Antibody Fv design against a Bacillales GNAT family N-acetyltransferase

The site on this target, a GNAT family N-acetyltransferase from Bacillales, poses a problem of mixed charge. Acidic side chains are spread across it, interrupted by arginine and lysine, and a helix presents a nonpolar patch of proline and phenylalanine. A binder has to cover that patch while accommodating charges of both signs around it. All structures and binding outcomes described here come from computation, with no experimental measurement behind them.

Target sequence: MEIKTGENKFYIGNDSGDPDAELHYEPTDSKLINIDHTYVSESLRGQGVGEMLVEKVVDYARQEGVQITASCPFAKKELSNRSEFEDVLATK

Starting Fv: VH: QVQLVQSGAEVKKPGASVKVSCKAFGYNFTRDVIHWVRQAPGQGLEWVGWIDISKDLTNYAQKFQGRVTMTRDTSISTAYMELSRLRSDDTAVYYCAREDRKIRALGIWGQGTMVTVSS VL: DIQMTQSPSSVSASVGDRVTIACRASESVKFYLNWYQQRPGKAPQLLIYAADYLHSGVPSRFSGSGSGTDFTLTINSLQPEDFATYYCQQMYGSRSTFGGGTKLEIK

A model of the two together, with the target as the first chain:
């Protein structure tokens, strides 16, 4: 199952408006992005897809030298649960 | 006003089938996931399954495999649940509920449909 | 399928009391745990999603906590309208399950 890169998002499946899973973010500062939306299709649930999307955006943040906030409840919980992500979490 | 309105009460004999409808008002039905949940008299909630309206995909609780079929008609914003080979222990109120995909929870529920199975 | 066990099955309390209700999953559901309130003769209503987020319009006396397999719903300063049955629900997998319910009765 391949994670693809789109405009301010990472996704699985079709980019044309009905993906099987996606994570969307918005730049809020020159060094800060906010994850505002995650979605995992009901048929893909329980397979670690949400975790994979969060890992992907963490890798992106490391590559770009930015930090992450999350207004999306599920992304926020995934990020705060794993200490290996602390290097990219904004302190706020 | 966003709501789900279900079909009226049904009385059936063992061995028959029942088809309950769930009509959506006040929002765009075509991207919904509709869950069906039943409740026998004096008992707890029991998840029956879901239908993804746009993808026409279903998933059913294991105990209902082979007896339940969930369908939809997007032209009239209506989801259906059909339960076949009815038994007396299928007597329950059957609810439809809309999943809010942003919060992954059932935020809007129909009023329930009483299905009574008796000889 | 993931089994959800609620305890207690019923609890008696007075207006103004603090009540806690437990929900345990047979395997980790992470934070994909919801709570519903059902008043007699009514459809269930969503209270809490993602283990600890209040649904819109839910009074702040309700709170949730937990992750993984062990979850708690807490009601602070019970009001008369809180006497109802409460259900947890996991939405971790593609098939959902509900707990058996906890009936909260007036003492």
């Amino acid at each position: 199952m391949e994670i693809k890169t789109g405009e301010n998002k990472f996704y699985i499946g079709n980019d044309s408006g009905d993906p099987d899973a996606e994570l969307h973010y918005e730049p809020t500062d020159s060094k800060l992005i906010n994850i505002d939306h995650t979605y995992v299709s009901e048929s893909l649930r329980g397979q670690g897809v949400g975790e994979m999307l969060v890992e992907k955006v963490v890798d992106y943040a490391r590559q770009e030298g930015v930090q992450i906030t999350a207004s999306c409840p599920f992304a926020k919980k995934e990020l705060s649960n794993r200490s290996e992500f602390e290097d990219v979490l904004a302190t706020k | 006003q966003v709501q789900l309105v279900q079909s009226g009460a049904e009385v059936k004999k063992p061995g028959a089938s029942v088809k309950v409808s769930c009509k959506a008002f006040g929002y765009n039905f075509t991207r919904d996931v509709i869950h069906w949940v039943r409740q026998a008299p004096g008992q707890g909630l029991e998840w029956v399954g879901w239908i993804d309206i746009s993808k026409d995909l279903t998933n059913y609780a294991q105990k209902f495999q082979g007896r339940v079929t969930m369908t939809r008609d997007t032209s009239i914003s209506t989801a259906y649940m059909e339960l076949s080979r009815l038994r007396s222990d299928d007597t329950a109120v059957y609810y439809c509920a809309r999943e809010d995909r942003k919060i992954r929870a059932l935020g809007i529920w129909g009023q329930g449909t009483m299905v009574t199975v008796s000889s | 399928d993931i089994q959800m066990t609620q305890s207690p099955s019923s609890v008696s309390a007075s207006v103004g009391d603090r009540v806690t209700i437990a929900c345990r999953a047979s395997e980790s559901v992470k934070f994909y745990l919801n709570w519903y309130q059902q008043r007699p003769g009514k459809a269930p209503q969503l209270l809490i999603y993602a283990a600890d987020y209040l649904h819109s319009g839910v009074p702040s006396r309700f709170s949730g906590s937990g992750s993984g397999t062990d979850f708690t719903l807490t009601i602070n300063s019970l009001q008369p309208e809180d006497f109802a049955t409460y259900y947890c629900q996991q939405m971790y997998g593609s098939r959902s399950t509900f707990g058996g319910g906890t009936k909260l009765e007036i003492k």

Binder residues carry H: for the heavy chain or L: for the light chain, and target residues have no prefix. Numbering runs sequentially along each chain and follows no antibody scheme.

In the starting model, the heavy chain surrounds Glu42 and reaches Asp18, Tyr39, Arg45 and Phe74. The light chain lays aromatic rings against Pro73, Phe74 and Lys77 and forms salt bridges with Glu51, Lys77 and Glu78. This design is the first baseline, meaning the best design so far, on which each trial is built and against which it is judged.

Trial 1 makes L:Asp52Gln in CDR-L2, and predicted affinity decreases sharply. The aspartate forms a salt bridge with Lys77, which a neutral amide cannot reproduce. The variant has no reliable bound model, so the importance of that charge pair is an inference.

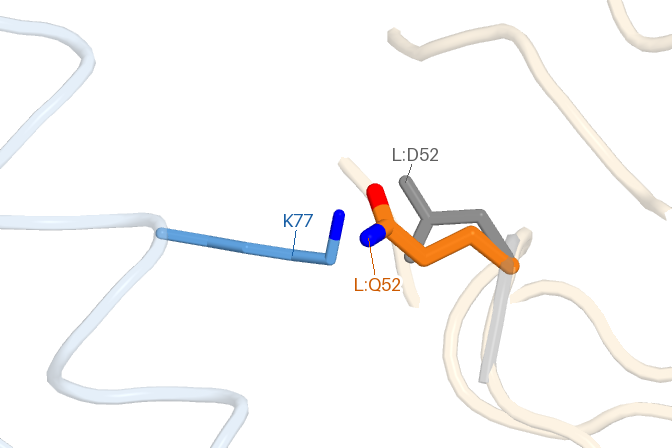
L:Asp52Gln laid onto the baseline pose near Lys77, with the old side chain in gray, the new one in orange and the target in blue. The close-ups each come from a single predicted structure, whose polar contacts are dashed; the text counts only contacts that most of the models share.

Trial 2, H:Arg104Glu/L:Tyr53Trp, scores far below the baseline. H:Arg104 in CDR-H3 lies against Arg45 and Phe74, and L:Tyr53 in CDR-L2 against Pro73 and Lys77. Reversing a positive charge beside Arg45 looks attractive on paper, but the double mutant cannot be placed with confidence, and the effects of its mutations cannot be separated.

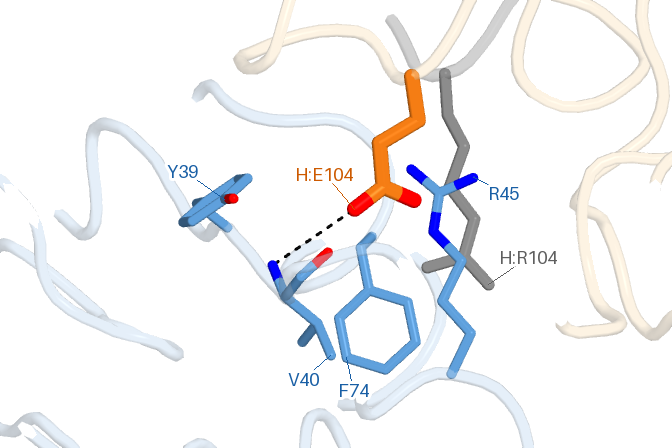
H:Arg104Glu with target residues Tyr39, Val40, Arg45 and Phe74.

Trial 3 makes L:Met91Tyr in CDR-L3, and predicted affinity increases. Methionine only grazes Arg45, whereas tyrosine rests against Phe74, probably improving the aromatic enclosure of that ring. Elsewhere, H:Arg104 gains a hydrogen bond to Thr38 and H:Arg101 loses its salt bridge with Glu42. The mutation joins the baseline.

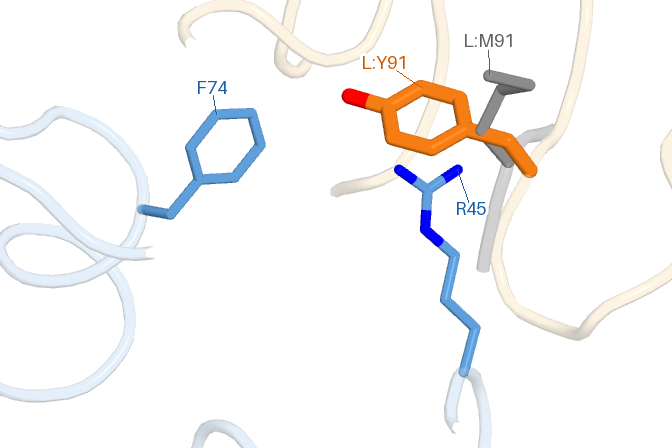
L:Met91Tyr with target residues Arg45 and Phe74.

In trial 4, H:Arg104Gln/L:Tyr92Gly is expected to reduce affinity greatly. The glutamine stays on Phe74 and hydrogen-bonds to Arg45 but gives up the bond to Thr38. In CDR-L3, L:Tyr92 holds Gly46 through packing and a hydrogen bond between backbones, while glycine scarcely reaches it. Either loss could contribute.

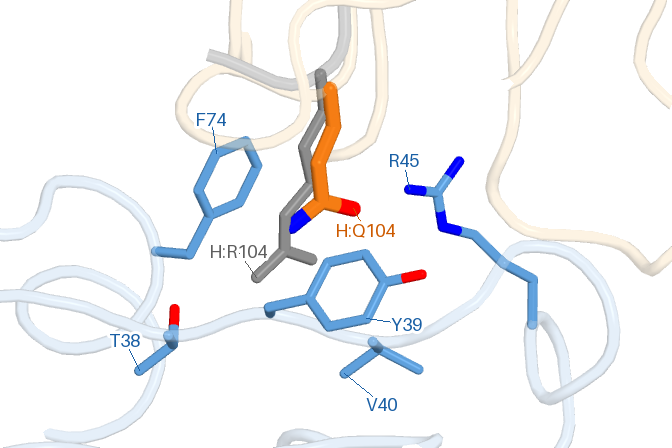
H:Arg104Gln among target residues Thr38, Tyr39, Val40, Arg45 and Phe74.

Trial 5 introduces H:Glu99Asp/L:Tyr91Arg and scores far below the baseline. Shortening H:Glu99 in CDR-H3 removes its salt bridge with Arg45 yet leaves a negative charge near Glu42. The new L:Arg91 pairs with Glu42, but it sits near the positive Arg45 and forfeits the packing on Phe74. Heavy-chain contacts with Asp18 and Ser43 also go, and the new salt bridge apparently cannot make up for all this.

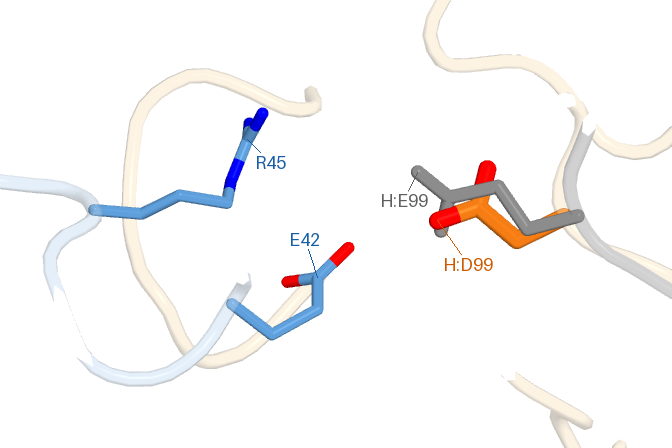
H:Glu99Asp beside target residues Glu42 and Arg45.

Trial 6 tests H:Arg104Gln alone, and predicted affinity decreases steeply. Glutamine replaces a like-charge encounter with Arg45 by a hydrogen bond and still lies against Arg45 and Phe74. However, the Thr38 bond disappears, as does the packing of L:Tyr92 on Gly46. Arginine's reach may be worth more than its repulsion costs, and this mutation causes a large drop even without its partner from trial 4.

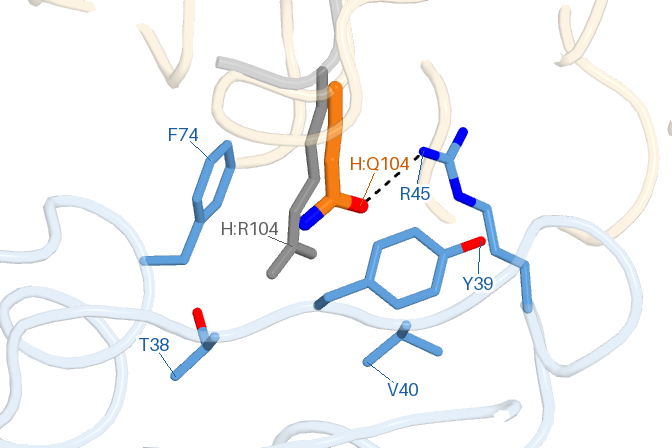
The single mutation H:Arg104Gln with target residues Thr38, Tyr39, Val40, Arg45 and Phe74.

Trial 7, the framework mutation L:Tyr49His, scores far below the baseline. Tyrosine lies against Pro73, a common pairing of an aromatic face with a proline ring. The smaller, more polar histidine may cover it less well, although there is no dependable pose to confirm this.

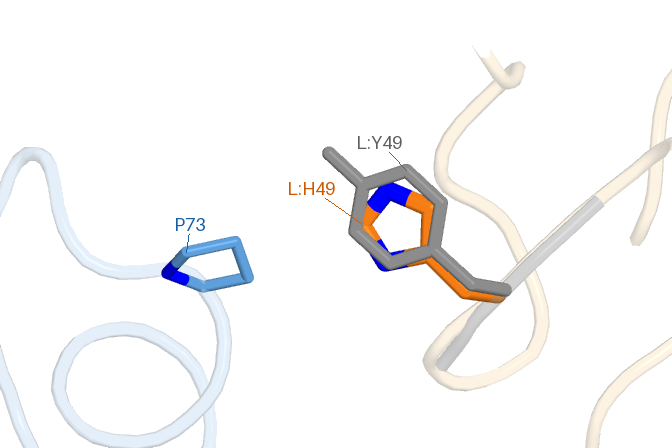
L:Tyr49His beside target residue Pro73.

In trial 8, H:Glu99Tyr is expected to reduce affinity substantially. Tyrosine keeps contact with Glu42 and removes the repulsion there, but it cannot form a salt bridge with Arg45. H:His35 gains a hydrogen bond to Glu42, while H:Ser54 loses one to Asp18. Together with trial 5, this suggests that pairing with Arg45 matters more than avoiding the charge of Glu42.

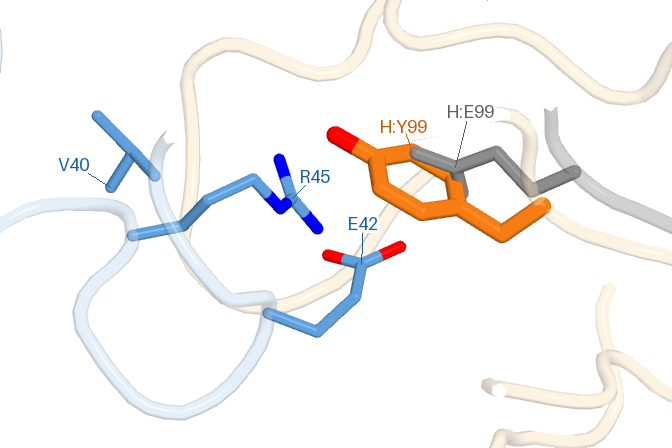
H:Glu99Tyr with target residues Val40, Glu42 and Arg45.

Trial 9 places L:Phe31Trp in CDR-L1, and predicted affinity decreases sharply. Tryptophan retains the contacts with Phe74, Lys77 and Glu78 and extends to Asn81. New contacts also appear elsewhere, but H:Arg104 loses Thr38, L:Tyr91 leaves Phe74 and L:Tyr92 loses its backbone bond to Gly46. The larger ring seems to shift the binder away from more valuable interactions.

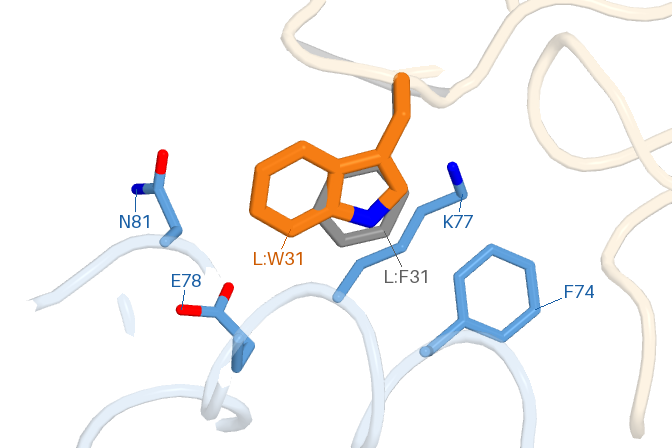
L:Phe31Trp among target residues Phe74, Lys77, Glu78 and Asn81.

Trial 10, H:Arg101Tyr in CDR-H3, scores below the baseline. Arginine rests on Tyr39, and tyrosine touches both Tyr39 and His37, while H:Glu99 stops packing against Glu42. These contacts do not clearly explain the result, though removing a positive charge near an acidic surface may play a part.

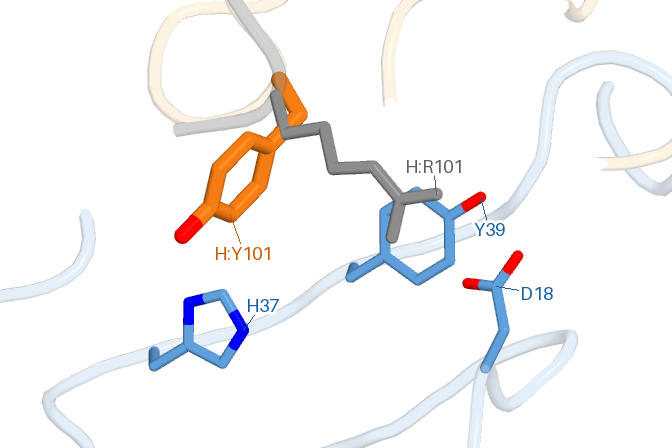
H:Arg101Tyr with target residues Asp18, His37 and Tyr39.

With H:Ile103Val/H:Arg104Leu in trial 11, predicted affinity decreases greatly. In the baseline, H:Ile103 only brushes Phe74, while H:Arg104 engages Thr38, Arg45 and Phe74. A leucine side chain offers nonpolar surface but no hydrogen bond or charge. No trustworthy complex emerges, and the valine's share of the loss is unknown.

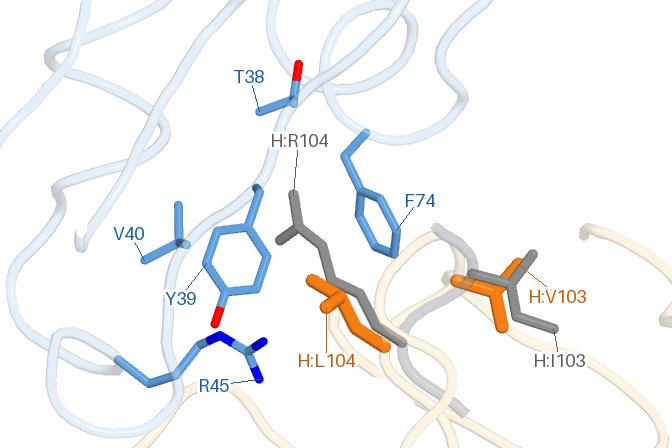
H:Ile103Val/H:Arg104Leu with target residues Thr38, Tyr39, Val40, Arg45 and Phe74.

Trial 12 makes H:Ile103Trp and scores far below the baseline. Tryptophan turns a marginal contact with Phe74 into packing on Pro73, and CDR-L3 gains hydrogen bonds to Arg45 and the Glu42 backbone. Meanwhile H:Trp50 leaves Ser43, H:Glu99 no longer packs against Glu42 and H:Arg104 loses Thr38. As in trial 9, added bulk appears to disturb the fit elsewhere.

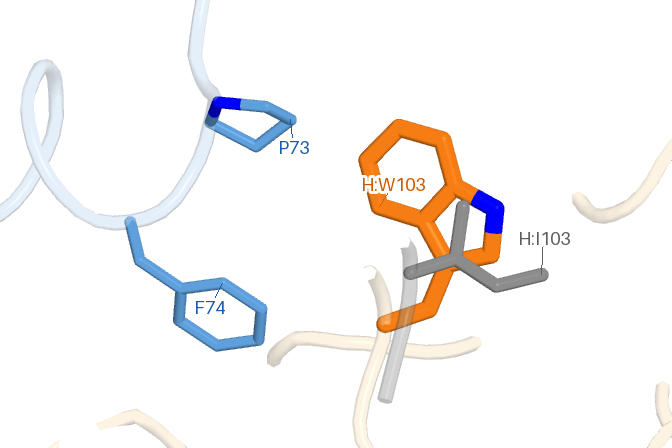
H:Ile103Trp beside target residues Pro73 and Phe74.

In trial 13, H:Arg104Asn is expected to reduce affinity severely. Asparagine is neutral and probably too short to span Thr38 and Phe74 as arginine does, although its bound arrangement is uncertain. As with glutamine, removing the like charge beside Arg45 brings no net benefit.

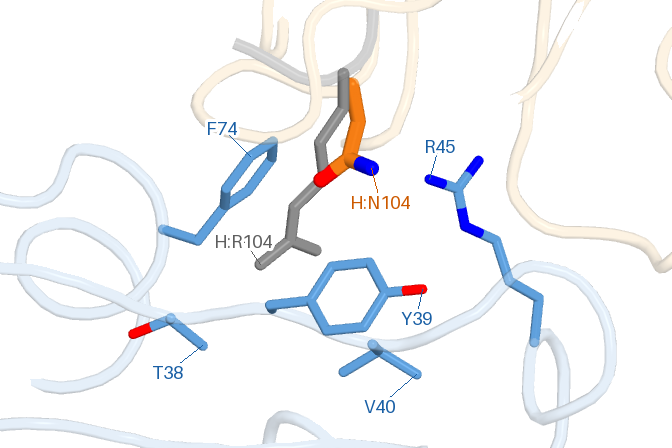
H:Arg104Asn among target residues Thr38, Tyr39, Val40, Arg45 and Phe74.

Trial 14 makes L:Ser94Gly in CDR-L3, and predicted affinity decreases steeply. Serine only skims Glu42 and Arg45, and the variant yields no reliable pose, so direct contacts leave the drop unexplained. Glycine may make the loop too flexible.

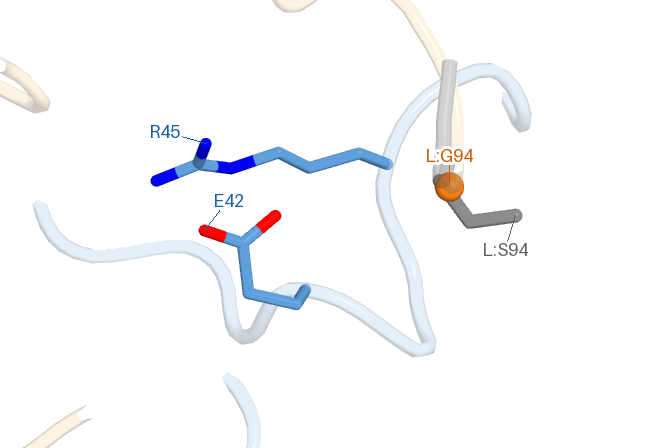
L:Ser94Gly near target residues Glu42 and Arg45.

In trial 15, the neighboring mutation L:Gly93Thr is expected to enhance affinity. Threonine, like glycine, makes only glancing contact with Arg45 and Gly46. However, L:Ser94 gains a hydrogen bond to the Glu42 backbone, while H:Arg31 loses its salt bridge with Asp18 and H:Arg104 its packing on Arg45. A branched residue may steady the loop by restricting its backbone. The mutation joins L:Met91Tyr in the baseline.

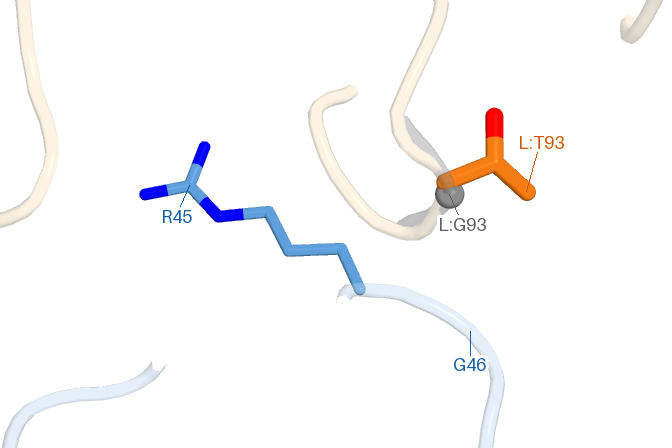
L:Gly93Thr near target residues Arg45 and Gly46.

Trial 16, L:Lys30Ala in CDR-L1, scores below the baseline. Lysine forms salt bridges with Glu51 and Glu78, whereas alanine makes no lasting contact with the target. The bond from L:Ser94 to Glu42 also goes. A long, positive side chain appears to suit this acidic spot.

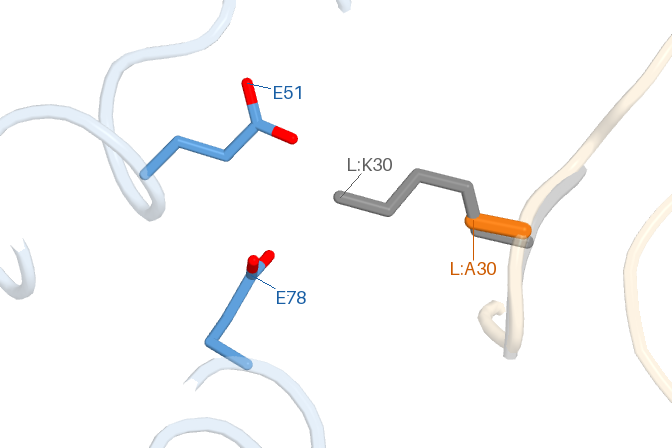
L:Lys30Ala with target residues Glu51 and Glu78.

With H:Trp50His/L:Tyr32Ile in trial 17, predicted affinity decreases greatly. H:Trp50 in CDR-H2 covers Glu42 and Ser43, and L:Tyr32 in CDR-L1 lies against Phe74 and hydrogen-bonds to Glu78. Histidine offers less surface, and isoleucine has neither ring nor hydroxyl. The variant's placement is uncertain, and neither mutation can be singled out.

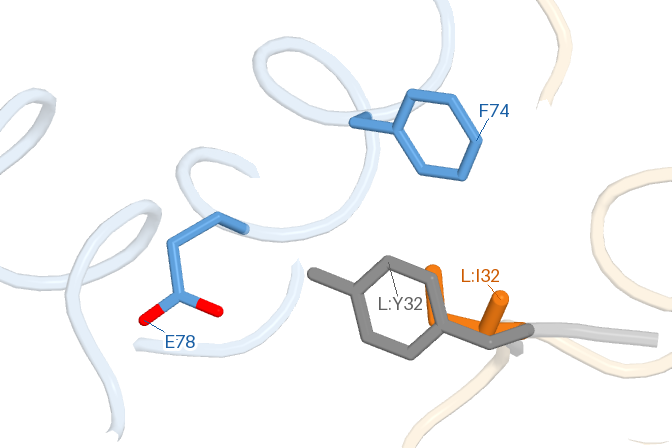
L:Tyr32Ile beside target residues Phe74 and Glu78.

Trial 18 introduces H:Lys55Arg/L:Ser94Asp and scores above the baseline. In CDR-H2, arginine keeps lysine's hydrogen bond to the Pro19 backbone, moves the salt bridge from Asp18 to Asp20 and adds a hydrogen bond to Tyr39, as its broad guanidinium group allows. H:Arg31 gains packing on Asp18. L:Asp94 loses serine's bonds to the backbone of Glu42 and Ser43 and touches the target only lightly. The contacts point toward the arginine, but neither mutation is tested alone, and both are kept.

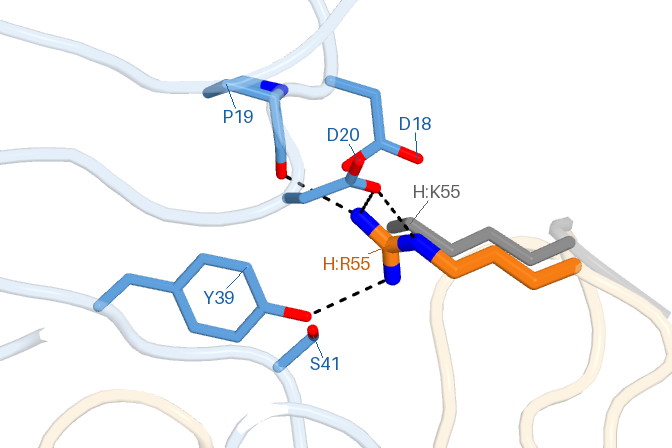
H:Lys55Arg among target residues Asp18, Pro19, Asp20, Tyr39 and Ser41.

The best design overall is H:Lys55Arg/L:Met91Tyr/L:Gly93Thr/L:Ser94Asp. It scores far above the starting Fv, and its interface is predicted with confidence.

Final Fv: VH: QVQLVQSGAEVKKPGASVKVSCKAFGYNFTRDVIHWVRQAPGQGLEWVGWIDISRDLTNYAQKFQGRVTMTRDTSISTAYMELSRLRSDDTAVYYCAREDRKIRALGIWGQGTMVTVSS VL: DIQMTQSPSSVSASVGDRVTIACRASESVKFYLNWYQQRPGKAPQLLIYAADYLHSGVPSRFSGSGSGTDFTLTINSLQPEDFATYYCQQYYTDRSTFGGGTKLEIK

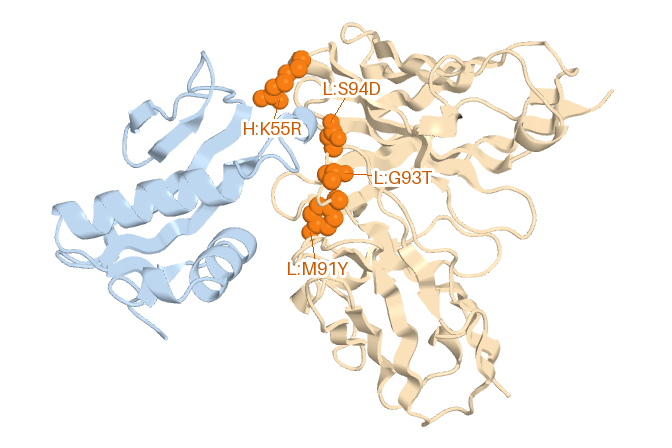
The whole final complex, with the target in pale blue, the binder in pale orange and side chains that differ from the start as orange spheres.

The predictions favor a binder that covers the Pro73 and Phe74 patch with aromatic rings and pairs the charges around it. L:Phe31, L:Tyr32 and L:Tyr91 gather around Phe74, L:Tyr53 covers Pro73, and tyrosine is preferred to histidine at L:49. Beside these, the models favor an acid at L:52 for Lys77 and a lysine at L:30 for Glu51 and Glu78.

On the heavy chain, the predictions favor long, charged side chains: arginine at H:104 for Thr38 and Phe74, glutamate at H:99 for Arg45, and arginine at H:101 and probably H:55 for the region of Asp18, Asp20 and Tyr39. H:Trp50 supplies a broad ring over Glu42 and Ser43. In CDR-L3, the preferred designs keep the backbone bond from L:Tyr92 to Gly46 and have residues other than glycine at L:93 and L:94.

The changes to avoid, according to these models, are tryptophan at L:31 or H:103, removal of the light chain's salt bridges, and replacement of H:Glu99 or H:Arg104 merely because a like charge is near. On this target, a local gain in contact often comes with lower predicted affinity when interactions elsewhere are lost.